Student: I want to learn what makes a nanobody better against this target, a CobE/GbiG C-terminal domain-containing protein from Acetobacteraceae. Residues are counted straight along each chain, not by an antibody scheme.
The target sequence: MIVGGLGCRLEASPEAMVEVVKQAIATWGLPHCFAVPPFRARHAAVQAVAQFFSLPVRTVDLLALASAQPRCLTHSERARITMGFGSIAEGCALAALGPQGRLLGARLAGEGVTCAFATRAGRVFSR
The starting nanobody: QVQLVETGGGLVQPGGSLKLSCAASGSISSFNSMGWYRQAPGKQRELVATMNSSGSTLSEDSVKGRFTISRDNAKNTVYLQMNSLKPEDTAVYYCNAIRADDSFERYWGQGTQVTVSS

The two are predicted to dock like this:
Amino acid sequence: MIVGGLGCRLEASPEAMVEVVKQAIATWGLPHCFAVPPFRARHAAVQAVAQFFSLPVRTVDLLALASAQPRCLTHSERARITMGFGSIAEGCALAALGPQGRLLGARLAGEGVTCAFATRAGRVFSR
Amino acid sequence: QVQLVETGGGLVQPGGSLKLSCAASGSISSFNSMGWYRQAPGKQRELVATMNSSGSTLSEDSVKGRFTISRDNAKNTVYLQMNSLKPEDTAVYYCNAIRADDSFERYWGQGTQVTVSS
Repeated sequence: MIVGGLGCRLEASPEAMVEVVKQAIATWGLPHCFAVPPFRARHAAVQAVAQFFSLPVRTVDLLALASAQPRCLTHSERARITMGFGSIAEGCALAALGPQGRLLGARLAGEGVTCAFATRAGRVFSR
Repeated sequence: QVQLVETGGGLVQPGGSLKLSCAASGSISSFNSMGWYRQAPGKQRELVATMNSSGSTLSEDSVKGRFTISRDNAKNTVYLQMNSLKPEDTAVYYCNAIRADDSFERYWGQGTQVTVSS
């Protein structure tokens, strides 16, 4: 299962988010869903990604997002100051998957937007 | 060990159709995604169409409405139906599969040539 975590500034354009997610999909494959913090769930860029890719968007629990921060590969001081979390995209992808989730790589960035994909070992999905 | 074998490429006139097949040596239900990439001479390899294990698809904008990705799990095969072909569709088409369970694994076929020329 692959989850795409999304982060954006308030002024981020929907087009910038769609483009950075296209780049991530070319790199890591088509995710099963996206994950965002609750305070961005209605942002136009997030809604555009859900519509363009026809994939569900989940909100993550803020305590889970906080708990995921030490496992993130990158941190933004601006994001930490403005939103309370240094790693939104990476943190949301990990939070959606729980403690056994792992990042497929560091976030990709566009203009005011970020995305990061994570996966979880399929213990229930065994071959 | 996963092997992917593409077939169905060839020479076709503009406006024509081709159906590419990608046969996998194992169950395709085990992949997180499978898809088609293409590489034209002097260009980087680009995503054409992909499908995840839930059946959701994505196609590049320039091929939407013309190309359709599908699969047959019983035959362990992924298809690319290409209609209304244009000269700019000329490329080597590669099958790709991704398994992201314990590790990230990405598999490529050897590619099949598609040439659209009058």
How does the starting design sit?

Tutor: All three CDRs touch the target. In CDR1, N32 packs against target I2. In CDR2, T50, N52 and L58 cover target L30, with L58 also reaching I25 and F53; the N52 side chain hydrogen-bonds to the backbone of P31, and S53 hydrogen-bonds to H32. In CDR3, I98 and F104 rest on target W28, A100 sits by I2 and T119, and the side chain of R106 bonds to the backbone of A26 and T27. From the framework, D61 forms a salt bridge with target K22, and Y37 bonds to the backbone of A26. Keep in mind that every structure and every binding effect we discuss is computed; nothing here has been measured.

Student: Take the mutant S53R plus D102G. Binder S53 hydrogen-bonds to target H32, and binder D102 uses its backbone to bond to target R102. True or false: the pair makes the nanobody a weaker binder?

Tutor: True, it is predicted to become much weaker, so the starting design stays the parent. The model finds no reliable placement for either new residue. One possible reason is that a long, charged arginine doesn't fit where a small serine sat, but the pair can't tell us which mutation does the harm.

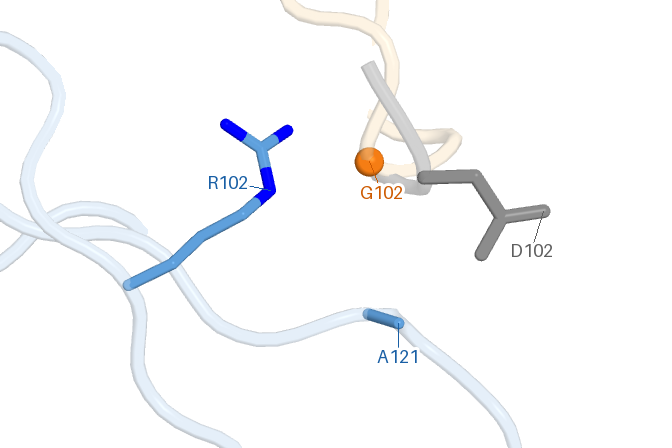
D102G in CDR3, with the old side chain in gray, the new residue in orange and target residues R102 and A121 in blue. Only one of the repeated predictions is pictured each time, with dashes for its possible hydrogen bonds; the text counts only contacts that most of the models share.

Student: Next, R106Q alone. The R106 side chain holds the backbone of target A26 and T27. Better, worse or tie?

Tutor: Worse, and by a wide margin in the predictions. The parent is unchanged. Q106 has no dependable position in the model. Glutamine is shorter than arginine and carries no charge, so it probably can't replace that grip on the target backbone. Since this is a single mutation, the loss belongs to position 106.

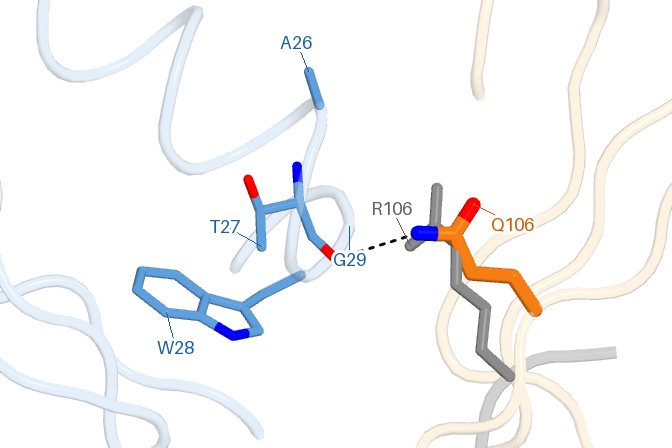
R106Q in CDR3, shown with target residues A26, T27, W28 and G29.

Student: Now D102W with F104I. D102 offers its backbone bond to target R102, while F104 packs on target W28 and L104. How would this change the interaction?

Tutor: It would weaken it greatly, according to the model, and the parent stays. W102 now packs on target A121 and V124, and I104 still touches W28 and L104, yet R106 loses its bond to the backbone of A26. Isoleucine has no aromatic ring to set against W28, which may be part of the cost; the share due to the bulky tryptophan can't be separated.

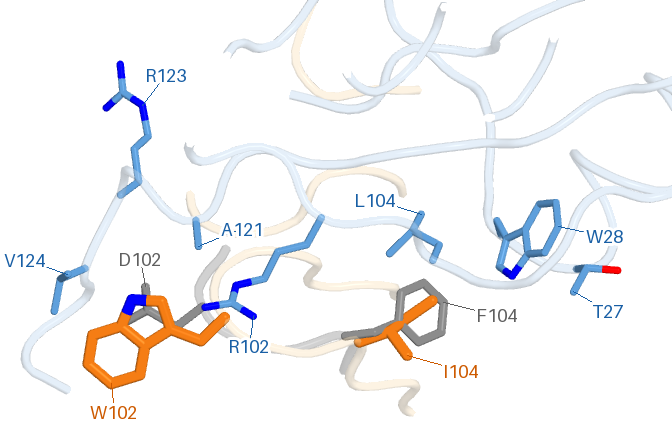
D102W and F104I in CDR3, near target residues W28, L104, A121 and V124.

Student: In CDR2, consider N52K with T57R. N52 packs on target L30 and H32 and bonds to the backbone of P31; T57 only grazes L30. Is predicted binding increased, decreased or unchanged?

Tutor: Decreased, with a large predicted drop, so we keep the parent. Neither new side chain settles into a trustworthy position. Two long, positively charged side chains replace two small neutral ones, and they may simply suit this compact surface poorly. Which one matters more is unresolved.

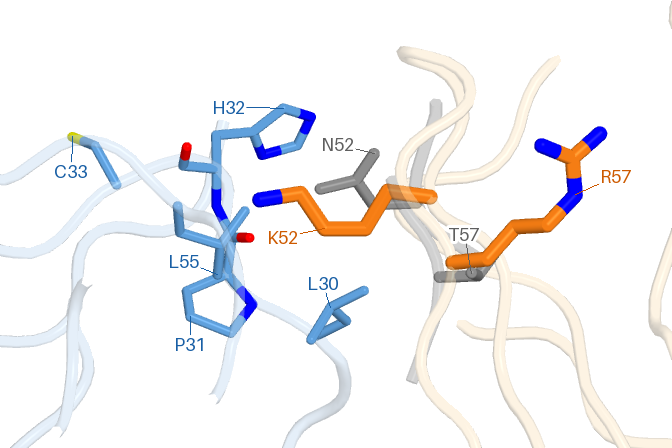
N52K and T57R in CDR2, laid onto the earlier pose beside target residues L30, P31, H32 and L55.

Student: Back to CDR3 with D101G and D102N. D101 has only light contacts around target R102 and T119 to G122, and D102 has its backbone bond to target R102. Is this mutant a tighter or a looser binder than the parent?

Tutor: Tighter, by prediction, and it becomes the new parent. The N102 side chain now bonds to the backbone of target G122 and packs on that glycine, while G101 keeps light contacts. You might expect removing two acids near target arginines to hurt. The new hydrogen bond from asparagine's polar amide may more than compensate, though the contribution of G101 isn't isolated.

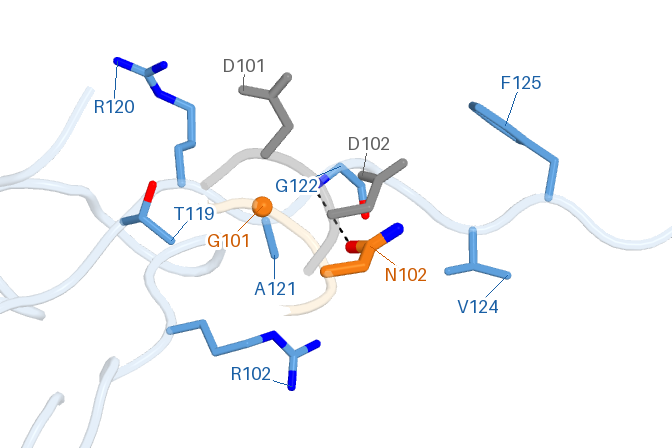
D101G and D102N in CDR3, with target residues R102, T119, R120, A121 and G122 among those drawn.

Student: On that new parent, try T50I with S56K. T50 packs on target L30, and S56 lightly touches L30 and L55. Is it an upgrade?

Tutor: Yes, it's a predicted upgrade, and both mutations carry forward. I50 packs on target G29 and L30, K56 packs on L55, and the side chain of unmutated S33 gains a bond to the backbone of L30. Isoleucine is greasier than threonine, which plausibly suits L30. Lysine's long carbon chain could likewise favor L55, but the two effects were never tested apart.

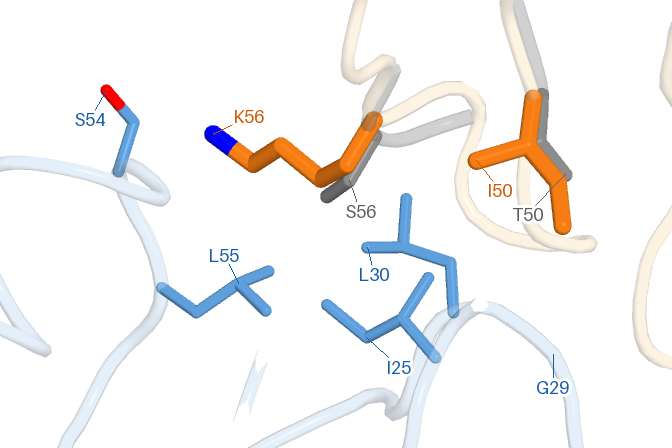
T50I and S56K in CDR2, against target residues G29, L30 and L55.

Student: Now L58Y by itself. In the current parent, L58 packs on target I25 and F53. True or false: tyrosine here makes a weaker binder?

Tutor: False; the model expects a stronger binder, and Y58 joins the parent. Y58 packs on target L30 and F53, giving up the contact with I25. An aromatic ring offers a broad face to F53, which is a reasonable explanation. This time the gain can be credited to one mutation.

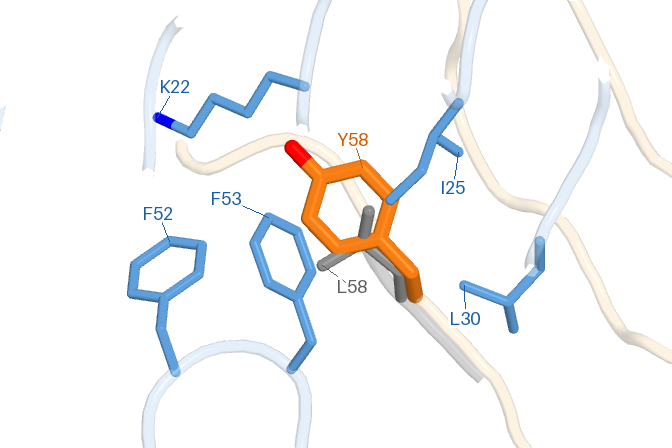
L58Y, shown with target residues I25, L30 and F53 among its neighbors.

Student: S54I is also a single mutation. S54 only brushes target H32. Better, worse or tie?

Tutor: Tie, as far as the predictions can tell, so the parent stays as it was. I54 does pack on H32, but the added contact brings no visible benefit. Perhaps a greasy side chain gains little beside a polar histidine.

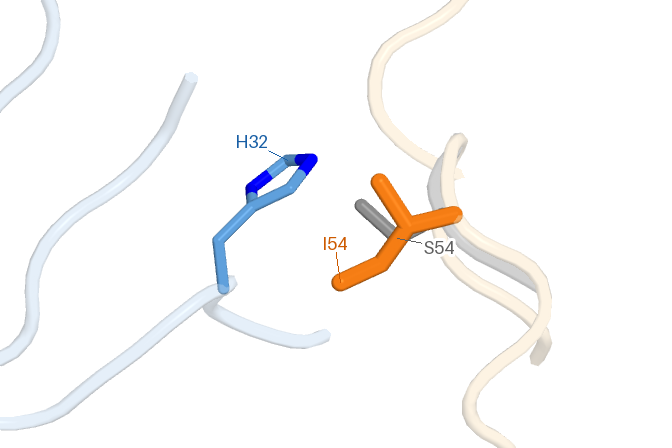
S54I in CDR2, next to target H32.

Student: What about I98M? I98 packs on target W28 from CDR3. How would methionine change the interaction?

Tutor: It likely wouldn't change it, by the model's estimate, and I98 stays in the parent. M98 spreads over target T27, W28 and G29. Meanwhile, A100 loses its backbone bond to target T119, and N102 loses its side-chain bond to the backbone of G122. The wider greasy contact and the lost polar ones may roughly cancel.

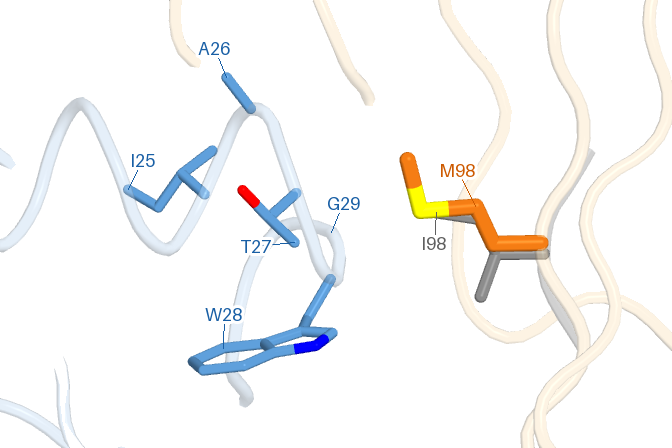
I98M in CDR3, with target residues T27, W28 and G29 among those drawn.

Student: Now S33T with R106Q. The S33 side chain bonds to the backbone of target L30, and R106 to the backbone of A26 and T27. How would you classify the effect on binding?

Tutor: Decreased, and the predicted loss is large; the parent remains. T33 packs on target G29 instead, Q106 finds no steady partner, the whole pose shifts, and Y58 comes off L30. R106Q also failed alone in the starting design, so losing the arginine is a likely contributor. S33T can't be judged from this pair.

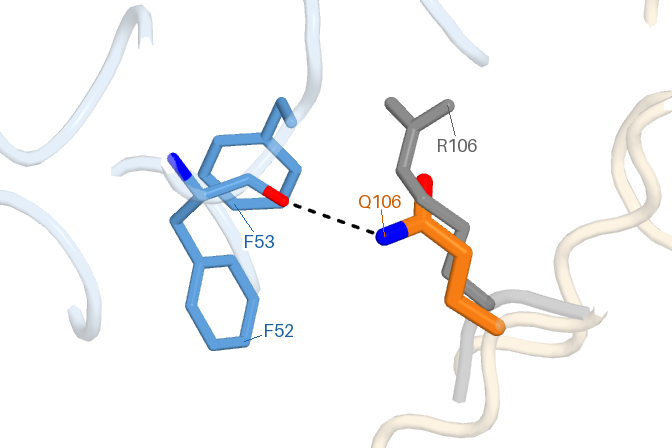
R106Q, with the old binder laid onto the new pose near target residues F52 and F53.

Student: Consider N32I with S103G. N32 packs on target I2, and S103 has no steady contact. Tighter or looser than the parent?

Tutor: Looser, the model says, so the parent stands. There are gains: I32 packs on target I2 and G122, I28 reaches F125, and the F31 backbone bonds to the backbones of R123 and V124. But three hydrogen bonds go: S33 to L30, A100 to T119, and N102 to G122. Greasy contact at I32 may not repay those polar losses, and the role of S103G is unclear.

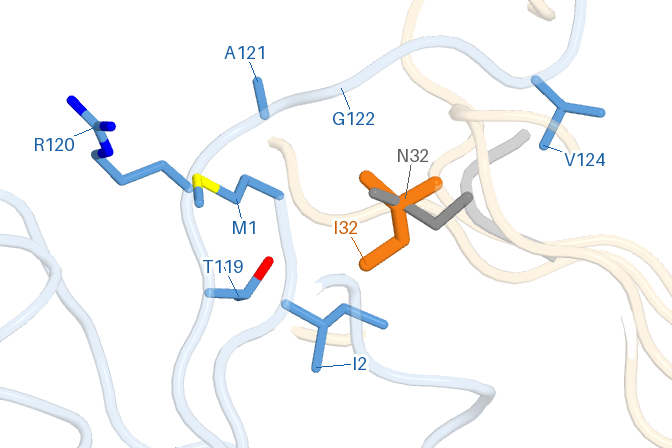
N32I in CDR1, near target residues I2, A121 and G122.

Student: Next, I50L with S53L. I50 packs on target G29 and L30, and S53 hydrogen-bonds to H32. Is that an upgrade?

Tutor: No, it's a predicted downgrade, and the parent is kept. L50 touches the same two target residues as before, but L53 has no steady contact. N52 also stops packing on H32, and framework L47 comes off A26, while S33 now packs on G29. Leucine can't make serine's hydrogen bond to H32, which may explain some of the loss; I50L could contribute too.

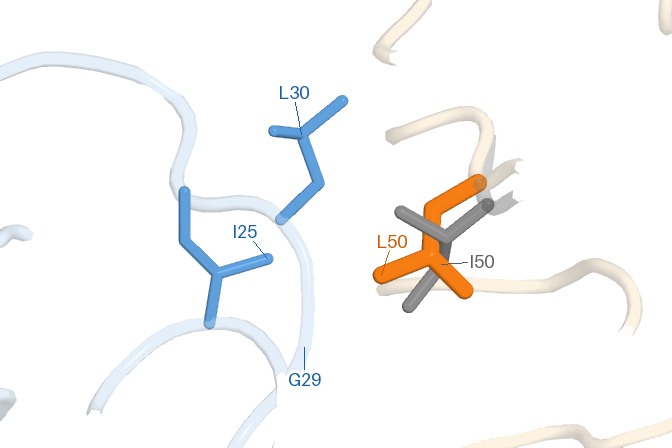
I50L in CDR2, beside target residues I25, G29 and L30.

Student: N52L with S103G, then. N52 packs on target L30 and H32 and bonds to the backbone of P31; S103 still touches nothing steadily. True or false: this is a weaker binder?

Tutor: True; it is modelled as far weaker, and the parent stays. Neither new residue has a reliable placement. Leucine is about the size of asparagine but can't hydrogen-bond through its side chain, so the link to P31 would be lost. That makes N52L a plausible culprit, not a proven one, because S103G came with it.

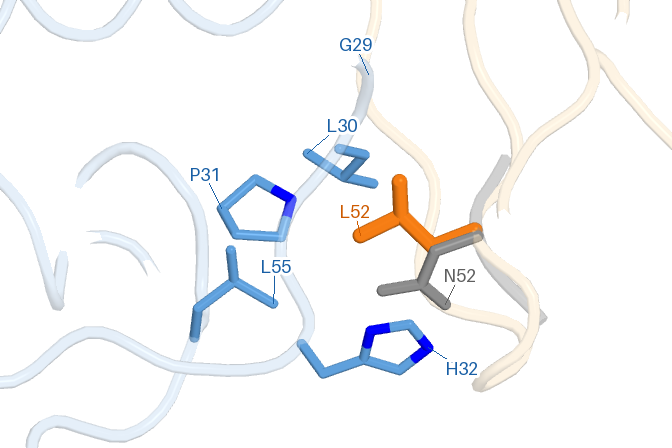
N52L in CDR2, laid onto the earlier pose with target residues L30, P31 and H32 among those drawn.

Student: Now S53I with F104L. S53 bonds to target H32, and F104 packs on W28 and L104. Which tag: better, worse or tie?

Tutor: Worse, in the predictions, leaving the parent in place. I53 has no steady contact, although neighboring S54 picks up a hydrogen bond to H32. N52 no longer packs on H32, and L104 of the binder touches target L104 but not W28. Losing the aromatic ring beside W28 could well matter, yet the change at S53 may share the blame.

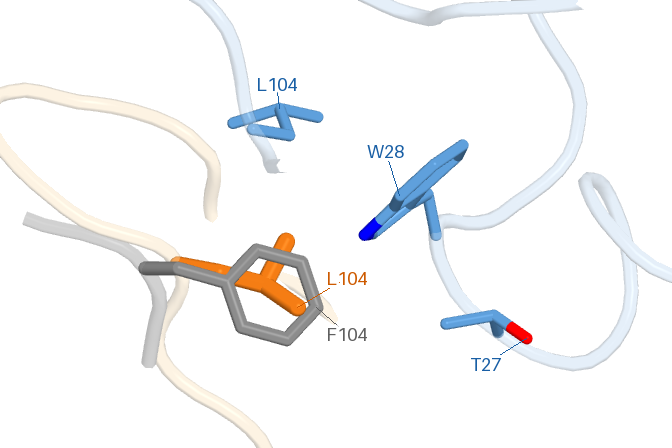
F104L in CDR3, with target residues T27, W28 and L104.

Student: Try A100L with R106L. A100 packs on target I2, L104 and T119 and has a backbone bond to T119; R106 bonds to the backbone of A26 and T27. How would the interaction change?

Tutor: It would weaken sharply, by prediction, so the parent is unchanged. The nanobody takes up a different pose, with L100 on target K22 and A26 and L106 on L30. Leucine can't supply arginine's polar grip, and it is bulkier than alanine at position 100. Either could upset the original fit.

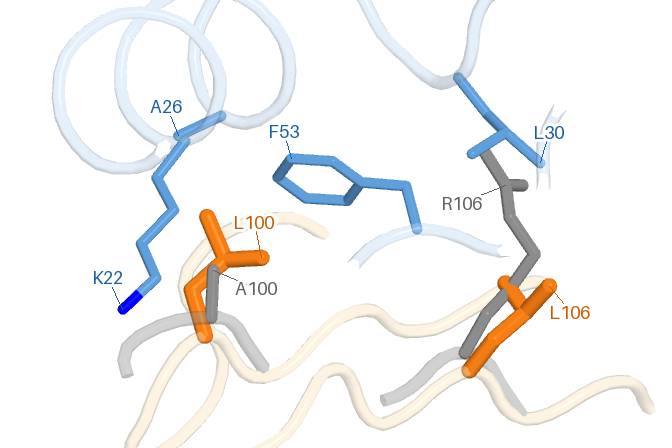
A100L and R106L, with the old binder laid onto the new pose around target residues K22, A26 and L30.

Student: Consider S54G with Y58E. S54 brushes target H32, while Y58 packs on L30 and F53. Is binding increased, decreased or unchanged?

Tutor: Decreased, with a large computed loss, and the parent holds. G54 has no steady contact, and E58 keeps F53 but loses L30. A negative charge is a poor match for that greasy pair. S54 tolerated isoleucine earlier, so Y58E looks the likelier cause, though glycine at 54 was never tried alone.

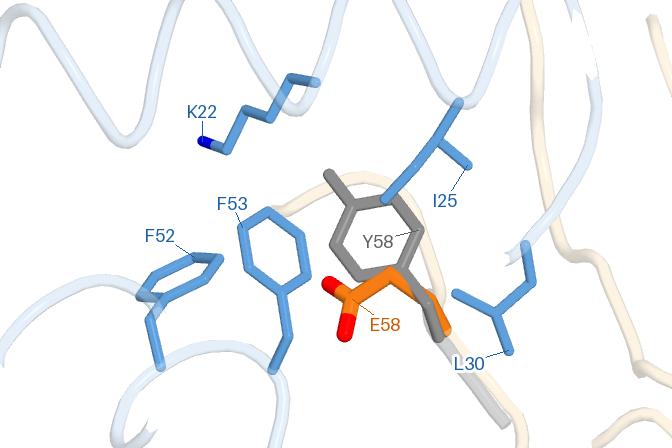
Y58E, shown with target residues L30 and F53 among those drawn.

Student: And N52S with A100Q? N52 has its contacts with target L30, H32 and the P31 backbone; A100 sits against I2, L104 and T119, with its backbone bond to T119. Tighter or looser?

Tutor: Looser, and by a large predicted margin, so the parent survives again. S52 keeps only L30. Q100 bonds to T119 and packs on it, but loses I2 and L104. Bonds from S33 to L30, S53 to H32 and N102 to G122 vanish as well. Serine's shorter side chain may not reach what asparagine held, while the larger Q100 may disturb a close fit; the pair leaves both open.

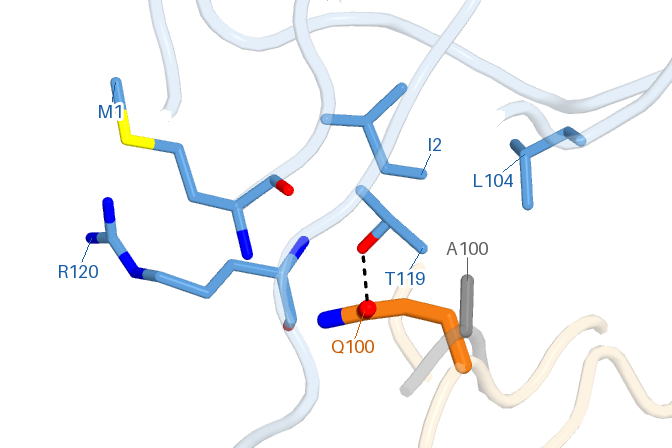
A100Q in CDR3, near target residues I2, L104 and T119.

Student: So which design is the overall best?

Tutor: The parent that has stood since L58Y. It carries T50I, S56K, L58Y, D101G and D102N, and it is predicted to bind far better than the starting design.
The final sequence: QVQLVETGGGLVQPGGSLKLSCAASGSISSFNSMGWYRQAPGKQRELVAIMNSSGKTYSEDSVKGRFTISRDNAKNTVYLQMNSLKPEDTAVYYCNAIRAGNSFERYWGQGTQVTVSS

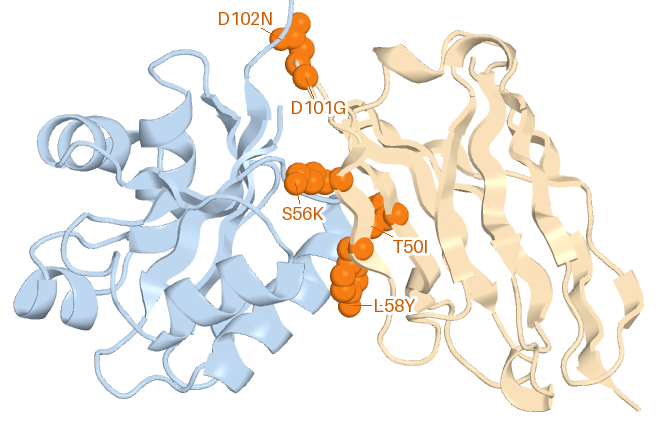
The whole final complex, with the target in pale blue, the nanobody in pale orange and the side chains that differ from the start as orange spheres.

Student: What does this target want from a binder, then?

Tutor: The predictions favor greasy and aromatic side chains over the target's greasy patch. Position 58 gives the clearest lesson: tyrosine beats leucine over L30 and F53, and a mutant with glutamate there does badly. Isoleucine suits position 50, though its gain came together with K56. At 104, phenylalanine against W28 and L104 looks worth keeping, since both mutants that replaced it with a smaller greasy residue lost ground, each alongside another change. Position 98 accepts isoleucine or methionine about equally.

The polar anchors matter as much. Arginine at 106 is the best supported, because glutamine fails there even alone. Asparagine at 52 is favored for its link to the P31 backbone: lysine, leucine and serine all appear in much weaker mutants, though never by themselves. Serine at 53 looks preferable to arginine, leucine or isoleucine, with the same caution. At 102, asparagine can bond to the backbone of G122, whereas the mutants with glycine or tryptophan there fare badly.

Small alanine at 100 seems to fit its spot by I2 and T119, as the mutants with leucine and glutamine were both much weaker. Position 54 matters less, since isoleucine there changes nothing visible. What the predictions advise against is putting a charge on the greasy patch, giving up hydrogen bonds to the target's backbone, or assuming that an extra contact always means tighter binding.